Researcher: The target is the nitrogenase molybdenum-iron protein beta subunit from Lacrimispora.

Target sequence: MKNQKRKRVGARRKKEYSRREGLHRLLDLVLDINGINRRDHEITGNLPTAFFDFSGHTAAAHMRVYTSGWGSGQDHEWCCDVWEDGDINEAIKQLEKLKFDLRSGANEPT

Starting nanobody, numbered sequentially: QVQLVESGGGLVQPGGSLRLSCAASGSTFSTNYAGWYRQAPGKQRELVAHINSGGYIYYADSVKGRFTISRDNAKNTVYLQMNSLKPEDTAVYYCNEAKSTIIFKGEVIDSTDNSWGQGTQVTVSS

Modeller: All structures and binding effects here are computed, not measured.

Researcher: The first mutant is Y33R/I102L/I103L/F104L. Binder Tyr33 grazes target Asp81 and Trp83, while CDR3 residues 102–104 lie along target Glu77 to Cys80, with Ile102 also reaching Gln94. What happens?

Modeller: It is predicted to weaken binding. No reliable pose emerges, and no individual change can be blamed.

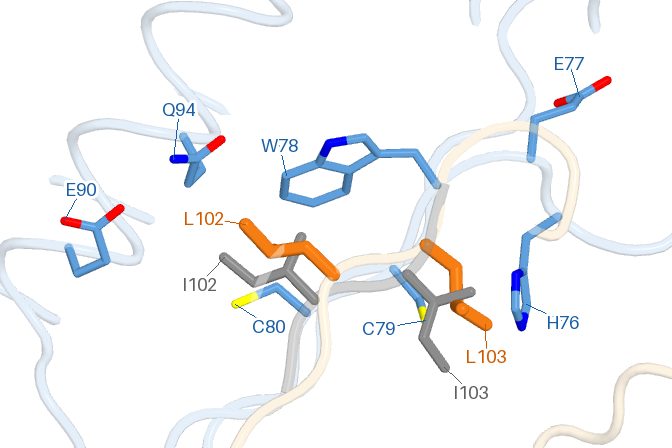
I102L/I103L near target Trp78, Cys79 and Cys80, with old side chains gray, new ones orange and target residues blue. Dashes in these pictures mark polar contacts in a single prediction; the text follows the consensus of the predictions, so the two can differ.

Researcher: And F104L alone, where phenylalanine rests against target Glu77 and Trp78?

Modeller: It comes out behind in the prediction, with its placement uncertain. Leucine probably cannot replace a flat ring against tryptophan.

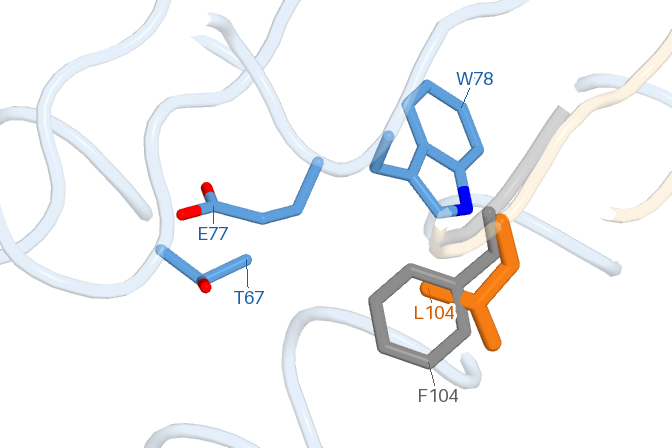
F104L beside target Glu77 and Trp78.

Researcher: What about I103R? The isoleucine covers target Cys79, and their backbones hydrogen-bond.

Modeller: Predicted binding weakens, and the pose is unresolved. A long, charged side chain may suit this cysteine less than a compact, nonpolar one.

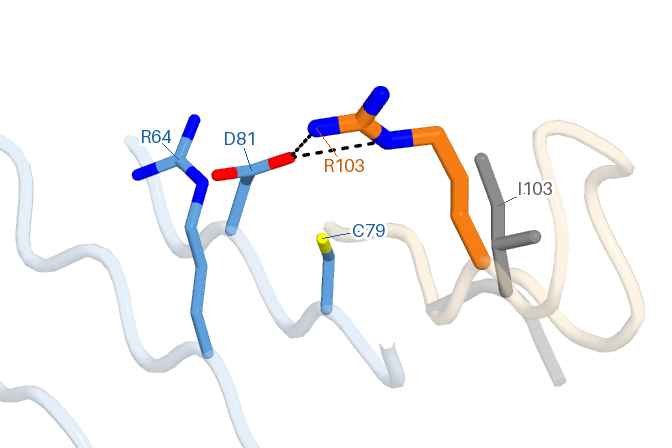
I103R near target Arg64, Cys79 and Asp81.

Researcher: S30Y changes a CDR1 serine with no lasting target contact.

Modeller: Predicted binding is about level. The tyrosine reaches target Trp83, apparently adding little, so the parent stays.

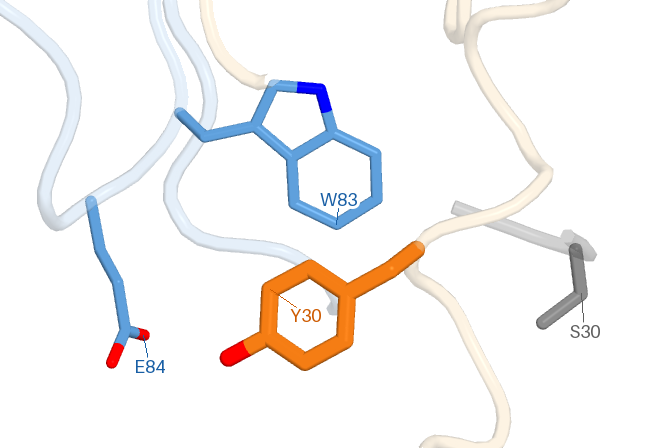
S30Y near target Trp83, with the old binder overlaid on the new pose.

Researcher: Next is Y56R/A98T/S100D. In CDR2, Tyr56 leans on target Arg64. In CDR3, Ala98 brushes target Trp83, and Ser100 skims target Asp81, Val82, Gly86 and Asp87.

Modeller: This mutant falls behind in the prediction and has no dependable pose. Repulsion is plausible, since it puts arginine near arginine and aspartate near aspartates.

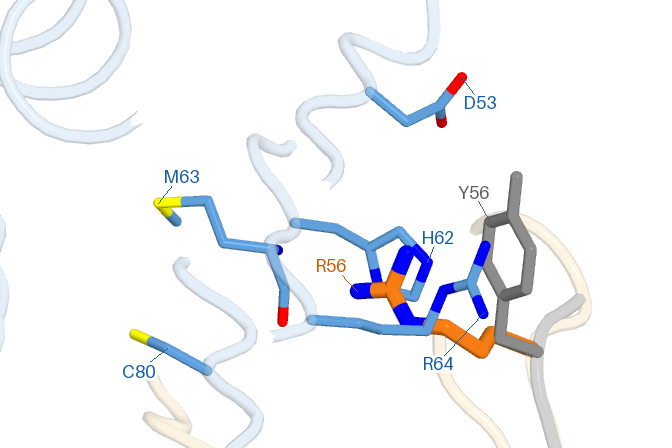
Y56R near target His62 and Arg64, with the mutant overlaid on the parent's pose.

Researcher: And T31L/N32D/Y56M? Besides Tyr56 on target Arg64, it changes CDR1's Thr31 and Asn32, which both hydrogen-bond to target Trp83. Thr31 also touches target Thr58.

Modeller: It is predicted to weaken binding. Without a trustworthy pose, the cause could lie in either loop.

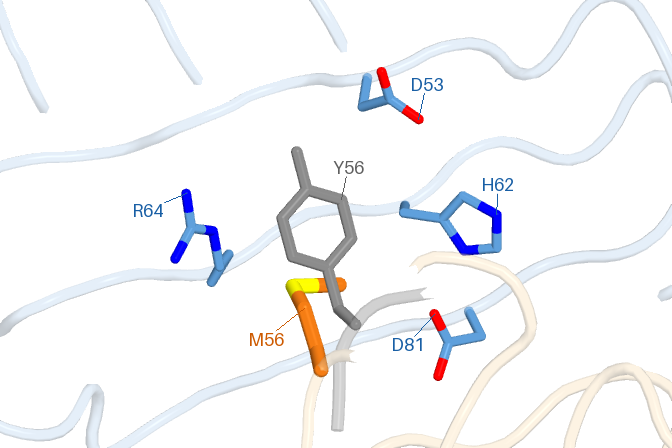
Y56M near target His62 and Arg64.

Researcher: S100T changes the serine lying loosely beside target Asp81, Val82, Gly86 and Asp87.

Modeller: It is predicted to strengthen binding and becomes the parent. Thr100 hydrogen-bonds to target Asp87's backbone. Binder Asp110 and Thr112 gain contacts with target Gln94 and Asp87 respectively, though framework Lys64 loses its salt bridge to target Asp75. The added methyl may fill space or steady the strand.

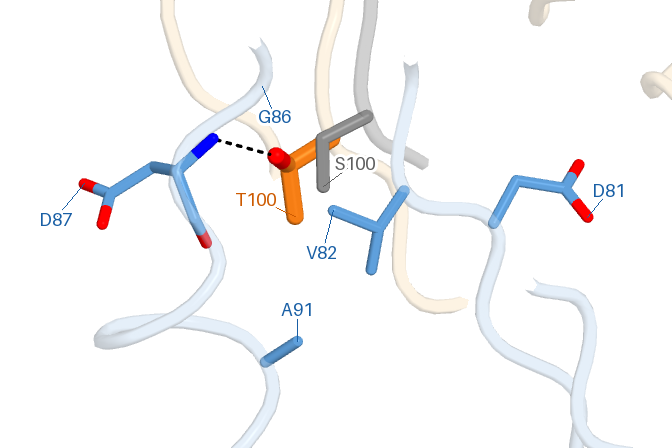
S100T among target Val82, Gly86 and Asp87.

Researcher: Then T100V, removing the hydroxyl that bonds to target Asp87?

Modeller: The prediction hardly moves, so threonine stays. Valine nestles against target Val82, Gly86 and Asp87, suggesting that the shared branched shape matters more than the hydrogen bond.

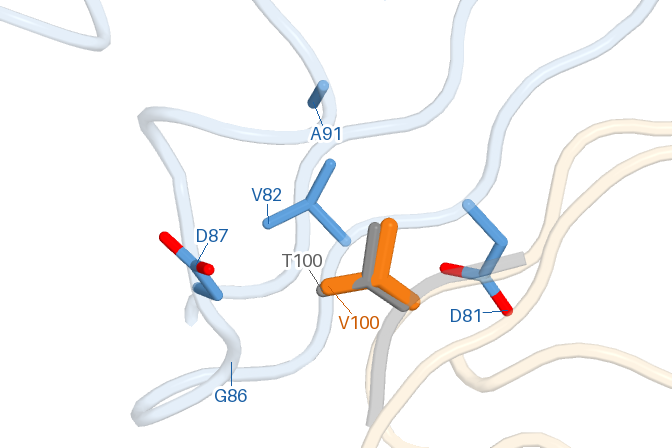
T100V among target Val82, Gly86 and Asp87.

Researcher: How about T31S/G54R/T101I? Thr31 touches target Thr58, CDR2's Gly54 just reaches target Asp81, and Thr101 pairs backbones with that aspartate.

Modeller: It comes out ahead in the prediction and is carried forward. Ser31 touches target Thr58 and Trp83, Arg54 forms a salt bridge with target Asp53 and meets His62, and Ile101 adds side-chain contact with target Asp81. Charge pairing and fuller packing could both help, but neither is isolated.

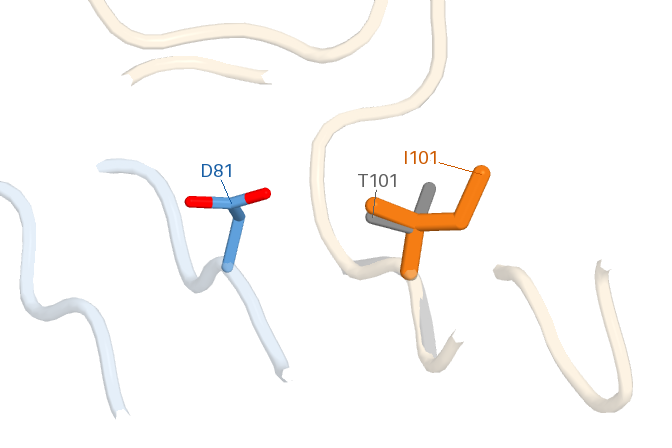
T101I beside target Asp81.

Researcher: Now A34V/Y56M/T100D/T112K. Ala34 makes no steady contact, and Tyr56 now touches target His62, Arg64 and His76. Thr100 bonds to target Asp87, while Thr112 lies against target Asp87 and Glu90.

Modeller: Predicted binding weakens sharply, leaving no credible pose. Aspartate at 100 again faces acidic neighbours and the ring at 56 is gone, so either may contribute.

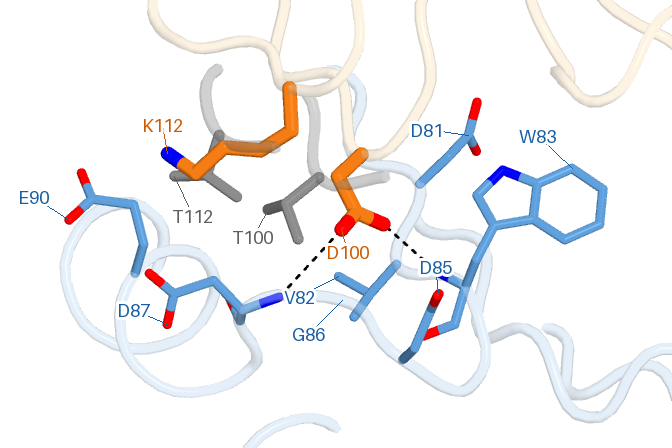
T100D/T112K near target Asp81, Asp87 and Glu90.

Researcher: And N52S/K99I/T112N? CDR2's Asn52 hydrogen-bonds to target Asp81. Lys99 lies on target Trp83 and forms a salt bridge with Asp85, and Thr112 meets target Asp87 and Glu90.

Modeller: It lands far behind in the prediction. Ile99 holds target Trp83 but loses the salt bridge, while Ser52 and Asn112 make only glancing contact. These losses probably add up.

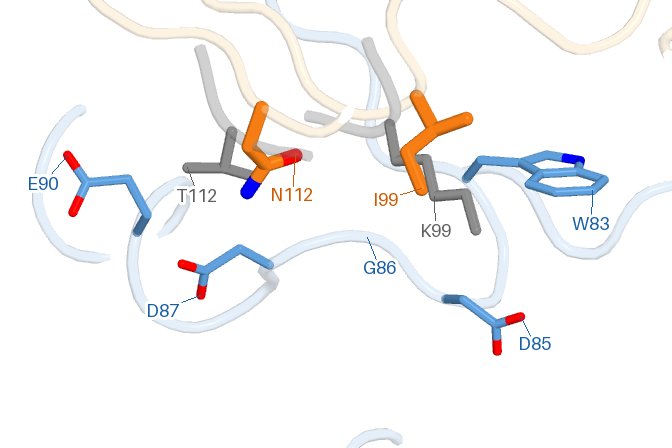
K99I/T112N near target Trp83, Asp85 and Asp87.

Researcher: Next, Y33F/Y56F/F104Y/D110G. Tyr33 now lacks steady contact, Tyr56 hydrogen-bonds to target Arg64, and Phe104 rests on target Glu77 and Trp78. Asp110 bonds to target Gln94 but sits close to the like-charged Glu90.

Modeller: This is predicted to strengthen binding and becomes the parent. Phe33 settles against target Asp81, Val82 and Trp83. Phe56 keeps target His62 and Arg64 without the hydrogen bond, Tyr104 extends to target Leu98, and binder His50 bonds to target Asp81. Gly110 gives up the bond but removes the repulsion. Better ring packing and charge relief may share the credit.

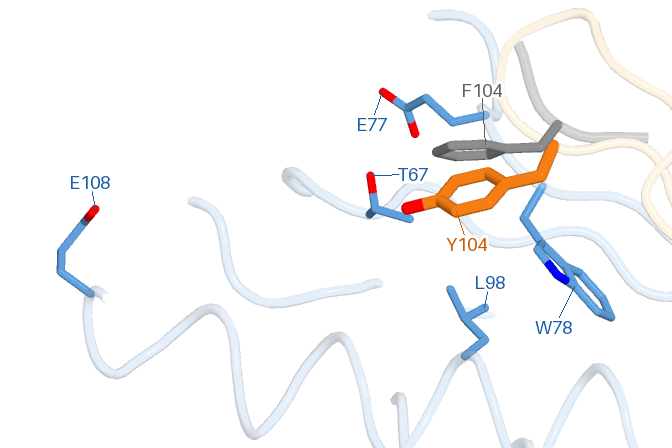
F104Y near target Glu77, Trp78 and Leu98.

Researcher: I109T changes a CDR3 residue that touches target Gln94 and bonds to it through the backbone.

Modeller: Predicted binding is essentially unchanged, and isoleucine stays. Threonine trades packing for a side-chain hydrogen bond to that glutamine, apparently an even exchange.

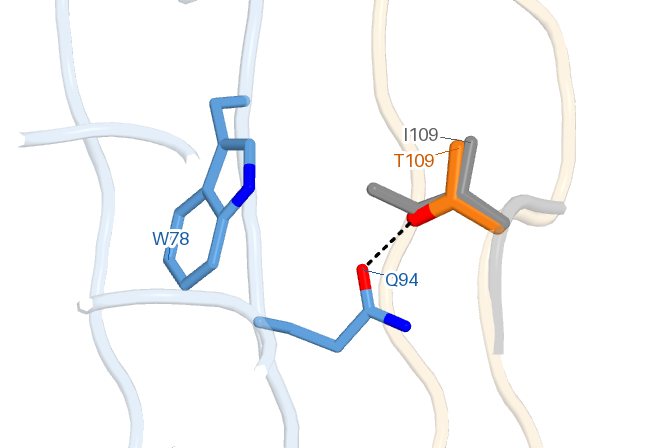
I109T near target Trp78 and Gln94.

Researcher: What about I57R, at a CDR2 position without lasting contact?

Modeller: It ties with the parent in the prediction and is not kept. Arginine only brushes target His76, and contacts around target His62 reshuffle without evident benefit.

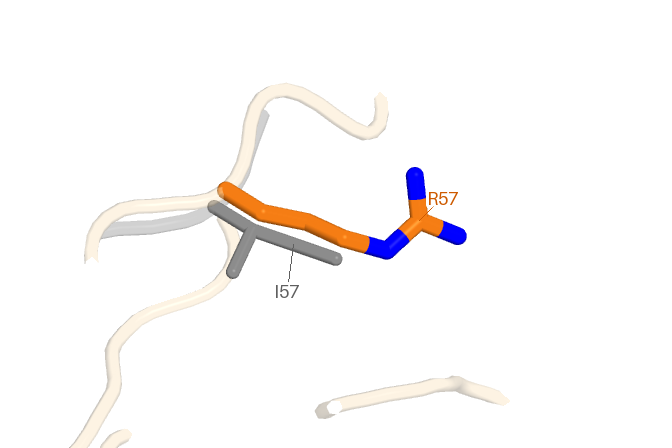
I57R, with no target residue close enough to draw.

Researcher: And K105G? This CDR3 lysine pairs backbones with target Glu77.

Modeller: There is no clear predicted difference, so lysine remains. Glycine preserves the backbone bond, suggesting that the side chain is dispensable.

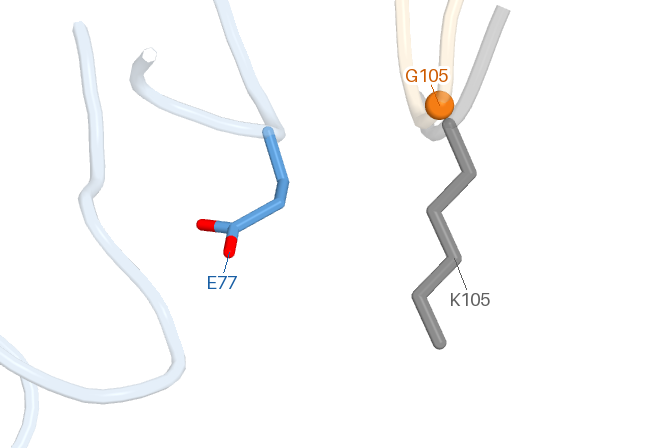
K105G beside target Glu77.

Researcher: E107K reverses a CDR3 charge that has no steady target partner.

Modeller: The prediction is much the same, and the parent stands. Lysine finds no partner either, which probably explains the indifference.

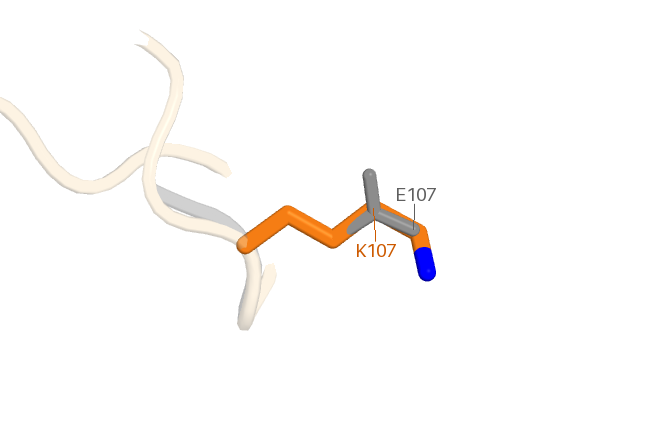
E107K, with no target residue near enough to show.

Researcher: How does N52R/F56W/E97Y/T112L fare? Asn52 hydrogen-bonds to target His62 and Asp81, and Phe56 covers target His62 and Arg64. CDR3's Glu97 grazes target Trp83, and Thr112 meets target Asp87 and Glu90.

Modeller: It is predicted to weaken binding greatly. Arg52 gains a salt bridge to target Asp81, but both it and Trp56 lose target His62, and binder His50's bond disappears. Tyr97 and Leu112 make no steady contact. The bulkier residues may fit poorly.

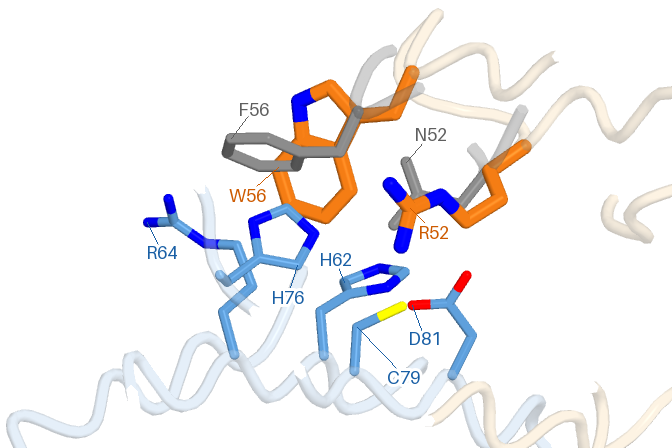
N52R/F56W near target His62, Arg64 and Asp81.

Researcher: And F33S/K99E/I101S? Phe33 spans target Asp81 to Trp83, Lys99 engages target Trp83 and Asp85, and Ile101 pairs backbones with target Asp81.

Modeller: It comes out far behind in the prediction. The backbone bonds survive and Ser33 bonds to target Asp81, but the ring's packing is gone, as are lysine's packing and salt bridge. Target Asp85 may also repel Glu99.

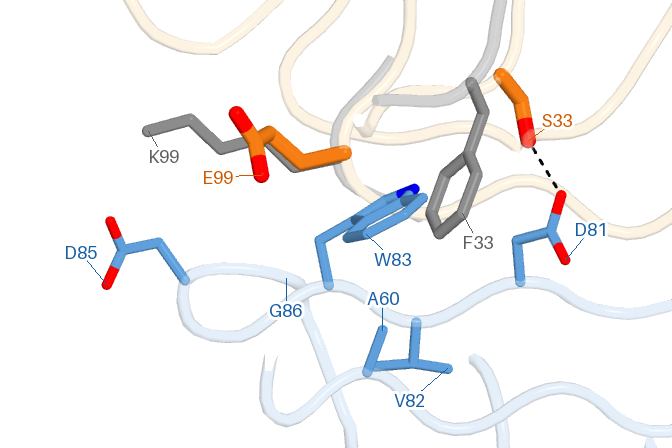
K99E/F33S near target Asp81, Trp83 and Asp85.

Researcher: Which design is best overall?

Modeller: The parent carrying T31S/Y33F/G54R/Y56F/S100T/T101I/F104Y/D110G. It comes out far ahead of the start in the prediction, with moderate confidence in its interface.

Final sequence: QVQLVESGGGLVQPGGSLRLSCAASGSTFSSNFAGWYRQAPGKQRELVAHINSRGFIYYADSVKGRFTISRDNAKNTVYLQMNSLKPEDTAVYYCNEAKTIIIYKGEVIGSTDNSWGQGTQVTVSS

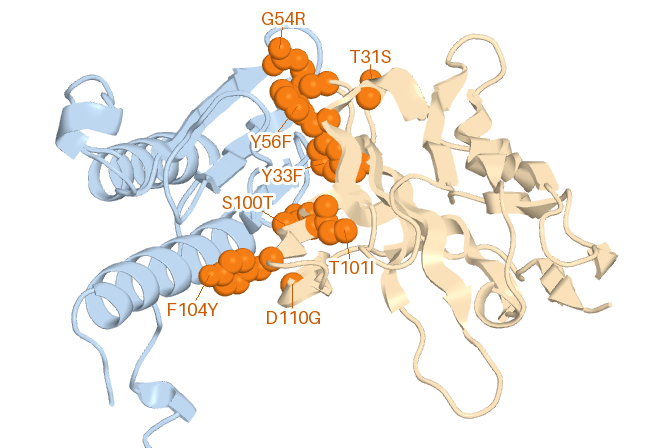
The final complex, with the target pale blue, the binder pale orange and changed side chains as orange spheres.

Researcher: What does this target want from a binder?

Modeller: The predictions favor a CDR3 strand whose residues 99, 101, 103 and 105 pair backbones with target Trp83, Asp81, Cys79 and Glu77. Single changes support a small branched residue at binder position 100, isoleucine over arginine at 103, and an aromatic ring at 104.

With less certainty, because the changes came in groups, they favor phenylalanine at 33 and 56, Asn52 beside target His62 and Asp81, and Thr112 against target Asp87 and Glu90. They also favor positive charges at binder positions 54 and 99, facing target Asp53 and Asp85. They point away from acidic residues at 99, 100 and 110, and from extra bulk at 52 and 56. The changes at binder positions 30, 57, 105, 107 and 109 offer little predicted gain.